Interviewer: The target is an HK97 gp10 family phage protein from Gammaproteobacteria.

Target sequence: MPRQSIETARAEIRTTLEKLIEEATTVVDGYWIEFRMMNMKLQERERKEGAPEGYLRGNYGPRITVRTGKTYIEWVFYGPGRYGGRKKSWGERVAPRKGPVYQMSQFAKKAQPWELEMIEEAENKLRPLRYAIEHVHGAQAYLSRLLSKMDKTETETLNSEEQE

Starting binder: MTEEEREEFEEARKAYLERLLEIAEKYGVDPDELPDFEDFIGLSFSSKEALKRQLAKFVRIAQSPDITEDELDFIKFFLMYFDSRNR

Modelled complex:
């Protein structure tokens, strides 16, 4: 049956998508470990020594989110005043400048030098994953539509046979 | 990483945990109910339910009517991590 072969292909594509998302999650989690280490160190330094050169802590972080069944790898700005009070403000999503690609210039004005370096290193790994997730998701969606179409055709055939 | 860099991170981690526990106690969160903060950097949770319970405690602290801007700023990096994982 052609339906079973297509279901098998979709299952393999789903497995691939899950692996890609797991890889992206590993990169995101690794970023946050280093980010917390840096910010804890800088926060303690600021407590002991003050901040004569200005605010030194970082405010950007990546996340993986799902909207309408699709996985996105995105960057968020958590600057001063973004969290607290009655608002559930978890930060401001950074929209990719053109298409699905982030450019370092989007971060350069507000990211600390150490933070910008970390963002670039992470984005070098996330960029190909974001591209792959987008296309593999598209393939999965295509096969799902195909299977739905095949089911509709089969149902219509059976209904026609029963009316005879 | 040098020995001096490692010692600086460990000192900063201990200072952060001590400050976090002080804030939690001030606003009525039982320190024994907090997650294991001995390794703040490596915090991990076995389930979404455990993560939500811990997040609720920090949200309760953040919503305290007497919380200062310094205290709120202090815990926001921890809340940022939960936000990144709770999505």

All structures and binding outcomes here are computed predictions, not measurements.

The first variant combines L43G, S84P and R87H. Binder Leu43 has no stable contact, Ser84 hydrogen-bonds to target Trp32, and Arg87 grazes target Ile64. Which direction does predicted binding move?

Designer: Nowhere; it stays about flat, so the parent sequence stands. Gly43 brushes target Arg36, while Pro84 and His87 make no lasting contact. The serine's bond appears dispensable.

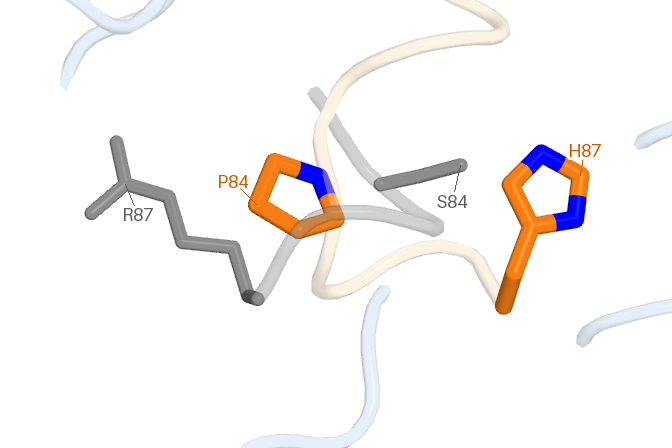
S84P and R87H, with old side chains gray, new ones orange, and no target residue (otherwise blue) near enough to draw. The close-ups each come from a single predicted structure, whose polar contacts are dashed; the description keeps to bonds found in a majority of the models.

Interviewer: How do L43G and S84P look alongside L55F, where the binder's leucine has no regular partner?

Designer: Promising: predicted binding improves, and this becomes the parent sequence. Phe55 rests against target Trp90, and binder Asn86 gains a hydrogen bond to target Tyr78. Since the other two mutations appeared in the flat variant, the new aromatic contact probably helps.

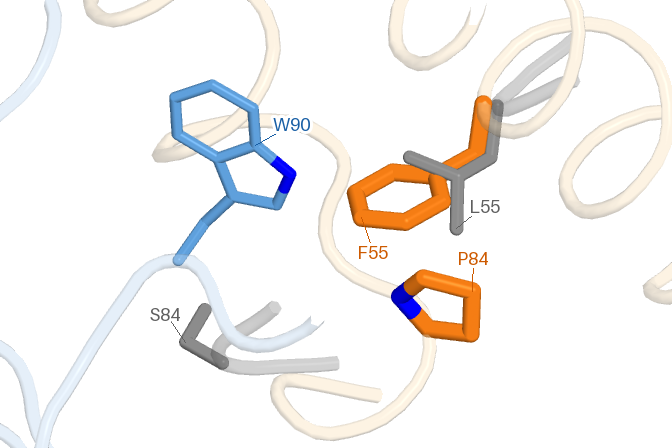
S84P and L55F, with target Trp90.

Interviewer: Binder Ile41 and Tyr81 contact target Arg36, and Lys76 lies against target Tyr83. Do I41V, K76R and Y81V compromise modelled binding?

Designer: Yes, so they are dropped. Val41 meets target Met37 and Met40, and Val81 still touches Arg36. Arg76 makes hydrogen bonds but approaches target Arg57. Charge repulsion or losing the aromatic ring at 81 could be responsible.

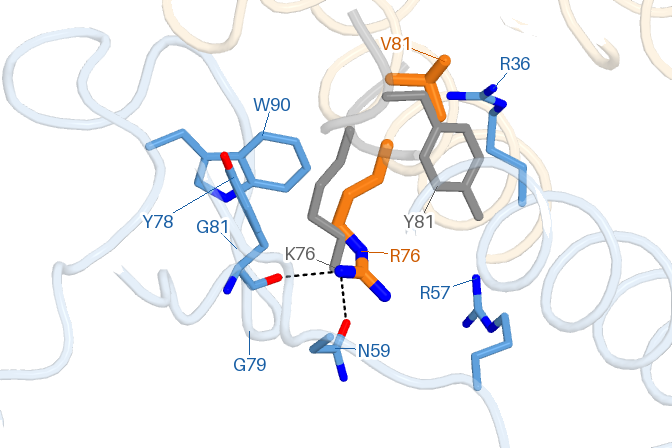
K76R and Y81V, with target residues including Arg36, Arg57 and Tyr78.

Interviewer: Take F55M, K76R and Y81K, replacing the side chains against target Trp90, Tyr83 and Arg36, respectively. Does this variant retain less predicted affinity?

Designer: Yes, far less, and it is discarded. No reliable binding arrangement emerges, so contacts cannot explain it. Removing two aromatic rings and putting lysine near Arg36 are plausible causes.

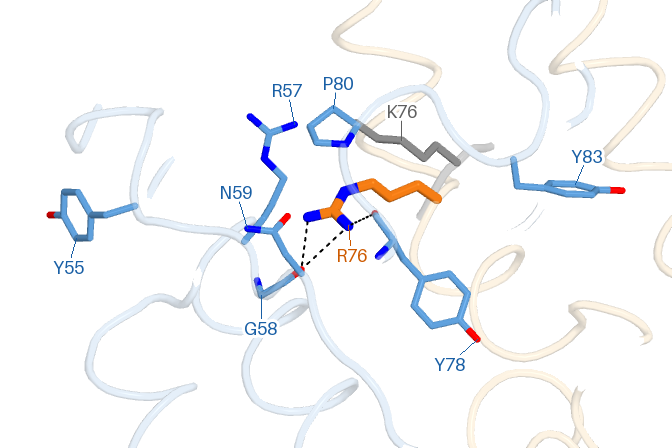
K76R, with target residues including Arg57, Tyr78 and Tyr83.

Interviewer: Binder Glu5 lacks a consistent partner, and Phe74 only skims target Gln43 and Arg47. Would E5F with F74D make predicted binding worse or better?

Designer: Better, and both are carried forward. Phe5 lies against target Met37 and Lys41, while Asp74 hydrogen-bonds to Gln43 and forms a salt bridge with Arg47. Each seems suited to its surroundings, a ring against long carbon chains and an acid beside polar groups, though neither is tested alone.

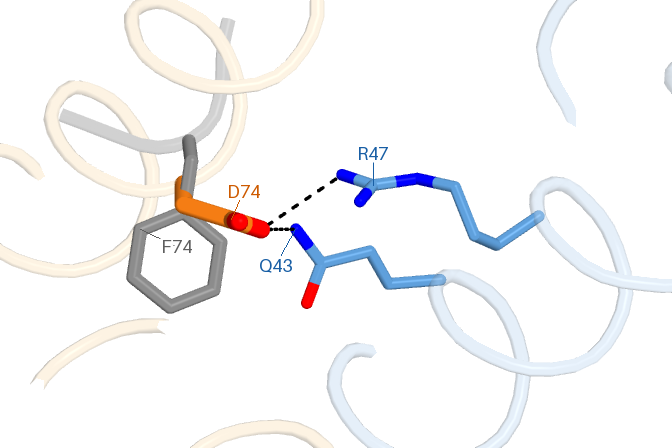
F74D, with target Gln43 and Arg47.

Interviewer: Binder Arg13 touches target Met40, and Leu79 touches target Trp90. Is the computed effect of R13M and L79F on affinity positive, negative or null?

Designer: Negative, so neither stays. Met13 keeps the Met40 contact, and Phe79 reaches target Tyr83 and Gly84 as well as Trp90. The added contacts leave the decline unexplained.

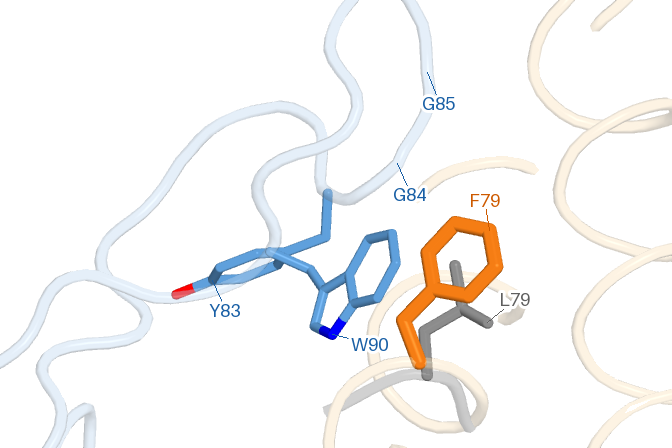
L79F, with target Tyr83, Gly84, Gly85 and Trp90.

Interviewer: Binder Ile41 grazes target Ile33 and Arg36, Asp70 touches target Arg47, and Asp74 bonds to target Gln43 and Arg47. Which way does modelled binding move with I41P, D70A and D74E?

Designer: Downward; the parent sequence stays. Glu74 keeps both bonds, but Ala70 loses contact and binder Asp73 lets go of Gln43 and Arg47. The thinner polar network may matter, as may proline, which can disrupt a helix.

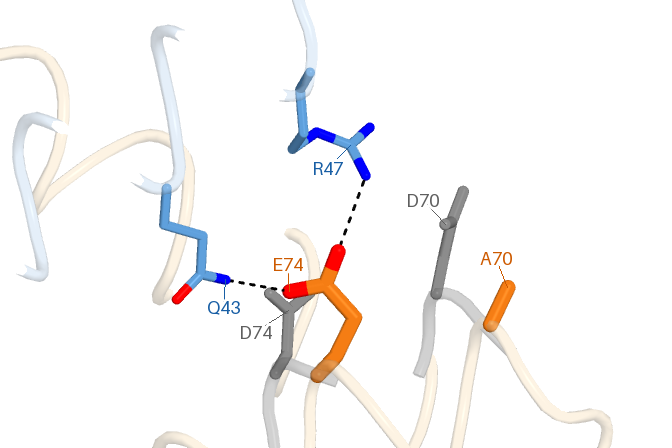
D74E and D70A, with target Gln43 and Arg47.

Interviewer: Binder Glu8 rests on target Lys41 and forms a salt bridge with target Arg45, while Ile67 has no stable contact. How do E8Y and I67D look?

Designer: Very poor; predicted binding deteriorates sharply, and both are rejected. The complex is too uncertain to interpret. Tyrosine cannot form that salt bridge, though an acid at 67 might also unsettle the binder's fold.

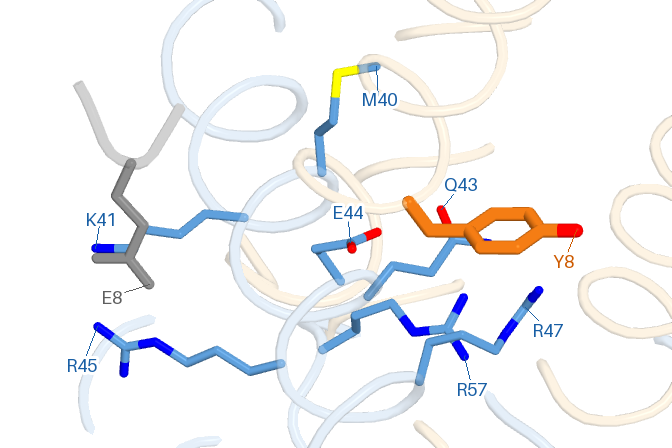
E8Y overlaid on the parent complex, with target residues including Lys41 and Arg45.

Interviewer: Do E8R and M80I compromise predicted binding? They replace that same glutamate and a methionine touching target Tyr78.

Designer: Yes, severely, so neither is kept. Again there is no trustworthy placement. Arginine would put a positive charge near target Lys41 and Arg45. Both variants lacking Glu8 fare badly, suggesting its charge matters, but each carries another mutation.

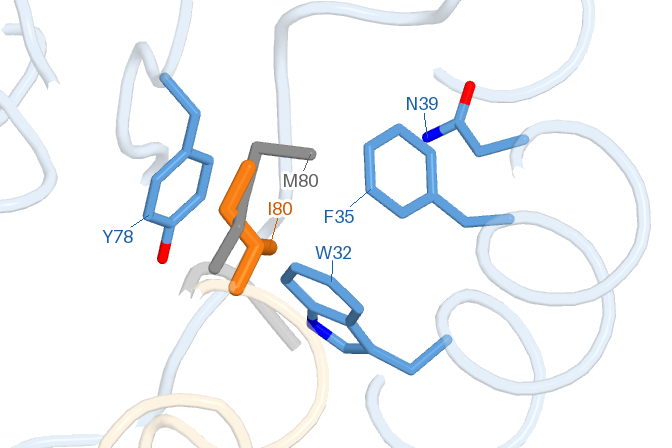
M80I, with target Trp32, Phe35, Asn39 and Tyr78.

Interviewer: Binder Glu69 has no regular partner, Leu79 touches target Trp90, and Tyr81 touches target Trp32 and Arg36. With E69D, L79M and Y81F, is less affinity predicted?

Designer: No, more, making this the parent sequence. Asp69 stays uninvolved, and Met79 keeps the Trp90 contact. Phe81 meets target Phe35, Arg36 and Asn39, retaining the backbone hydrogen bond to Arg36. Shedding the hydroxyl may let the ring settle better, although the credit could be shared.

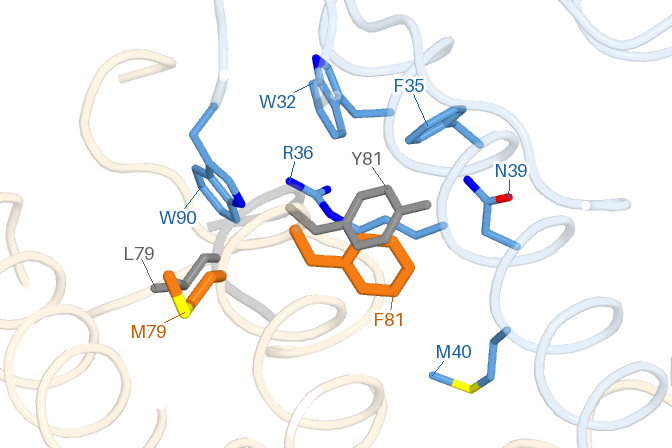
Y81F and L79M, with target residues including Phe35, Arg36, Asn39 and Trp90.

Interviewer: Would D69E and M80L make modelled binding worse or better? Binder Asp69 is uninvolved, and Met80 lies against target Phe35 and Tyr78.

Designer: Worse, so both are dropped. Glu69 finds no partner, and Leu80 holds Tyr78 but loses Phe35. Given the isoleucine result too, unbranched, flexible methionine seems to fit these aromatics best.

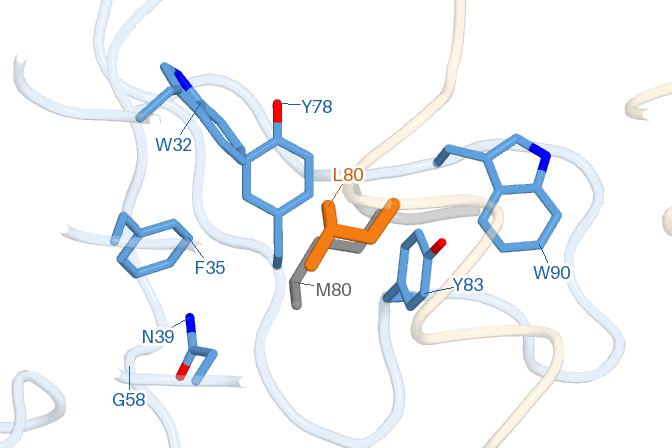
M80L, with target residues including Trp32, Phe35 and Tyr78.

Interviewer: Binder Tyr16 rests on target Met40, and Arg87 now has no lasting contact. Is the predicted effect of Y16N and R87H positive, negative or null?

Designer: Positive, and both join the parent sequence. Asn16 still touches Met40 and hydrogen-bonds to its backbone and to target Arg47, while His87 stays unengaged. The small amide plausibly suits this polar edge, but the binder also shifts position, which blurs the cause.

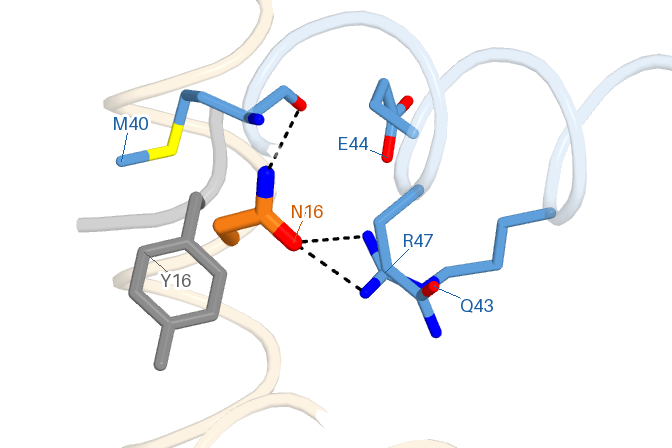
Y16N, with target Met40, Gln43, Glu44 and Arg47.

Interviewer: Binder Ile75 has no stable contact, and Lys76 hydrogen-bonds to the backbone of target Gly79. Where does computed binding go with I75A and K76R?

Designer: Downward, so neither stays. Ala75 remains out of contact, Arg76 switches to target Gly81 and Trp90, and binder Asn16 loses its bond to target Arg47. Every variant with Arg76 has declined, though it never appears alone, and alanine could loosen the binder's core.

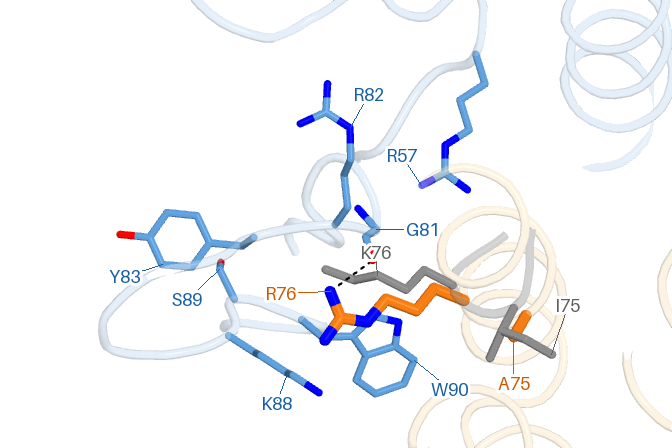
K76R and I75A, with target residues including Gly81 and Trp90.

Interviewer: Binder Glu11 brushes target Lys48, Ala15 touches target Glu44, and Arg85 lies against target Arg63 while bonding to the backbone of target Trp90. How do E11K, A15F and R85A look?

Designer: Very poor; predicted binding falls steeply, and they are discarded. Lys11 grazes Glu44, Phe15 spreads across target Glu44, Arg47 and Lys48, and Ala85 loses the Trp90 bond. Binder Glu8 also loses its salt bridge, so the bulky ring may be displacing the first helix.

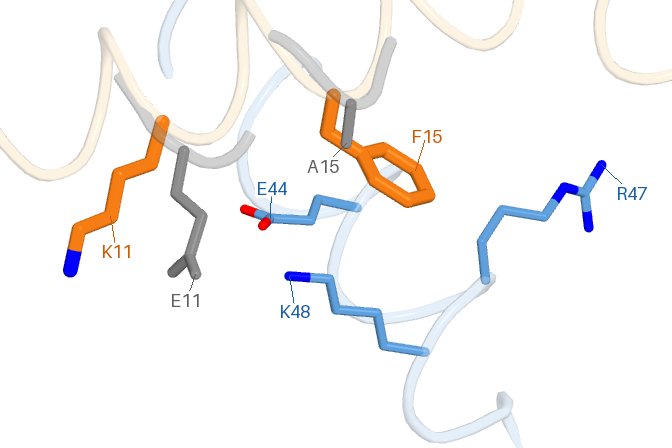
A15F and E11K, with target Glu44, Arg47 and Lys48.

Interviewer: Binder Ile41 skims target Met40, Asp70 now lacks a partner, and Asn86 touches target Trp32 and hydrogen-bonds to target Arg63 and Tyr78. Do I41V, D70E and N86L compromise predicted binding?

Designer: Yes, greatly, so they are rejected. None of the new residues holds a contact, and the binder shifts. Leucine's side chain cannot make asparagine's hydrogen bonds, a likely cause, though not an isolated one.

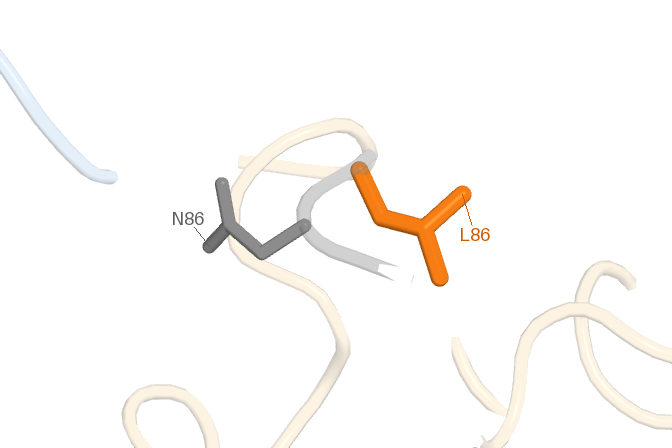
N86L, with no target residue near enough to draw.

Interviewer: Which design is best overall?

Designer: The variant that added Y16N and R87H, with far better predicted binding than the start and a confidently modelled interface. It also carries E5F, L43G, L55F, E69D, F74D, L79M, Y81F and S84P.

Final sequence: MTEEFREEFEEARKANLERLLEIAEKYGVDPDELPDFEDFIGGSFSSKEALKRQFAKFVRIAQSPDITDDELDDIKFFMMFFDPRNH

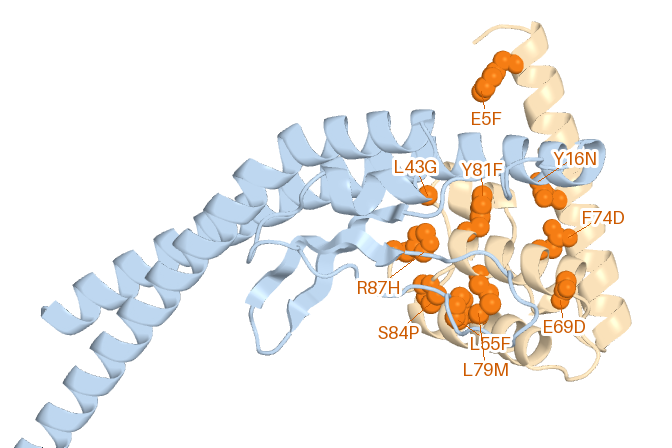
The final complex, with the target pale blue, the binder pale orange and changed side chains as orange spheres.

Interviewer: What does this target want from a binder?

Designer: The predictions favor hydrophobic side chains against its methionines and aromatics: binder Phe5 and Phe9 on target Met37, Phe55 and Met79 on target Trp90, Met80 among target Trp32, Phe35 and Tyr78, and Phe77 and Phe81 along the same target helix.

They favor acids facing its arginines, with binder Glu8, Asp74 and Asp83 paired with target Arg45, Arg47 and Arg63, respectively. Asparagines at binder positions 16 and 86 add hydrogen bonds.

Although mutations were always tested in groups, the predictions argue against removing the acid at binder position 8, adding bulk at 15, placing arginine at 76 or branched side chains at 80, and losing the ring at 81 or the polar side chains at 85 and 86.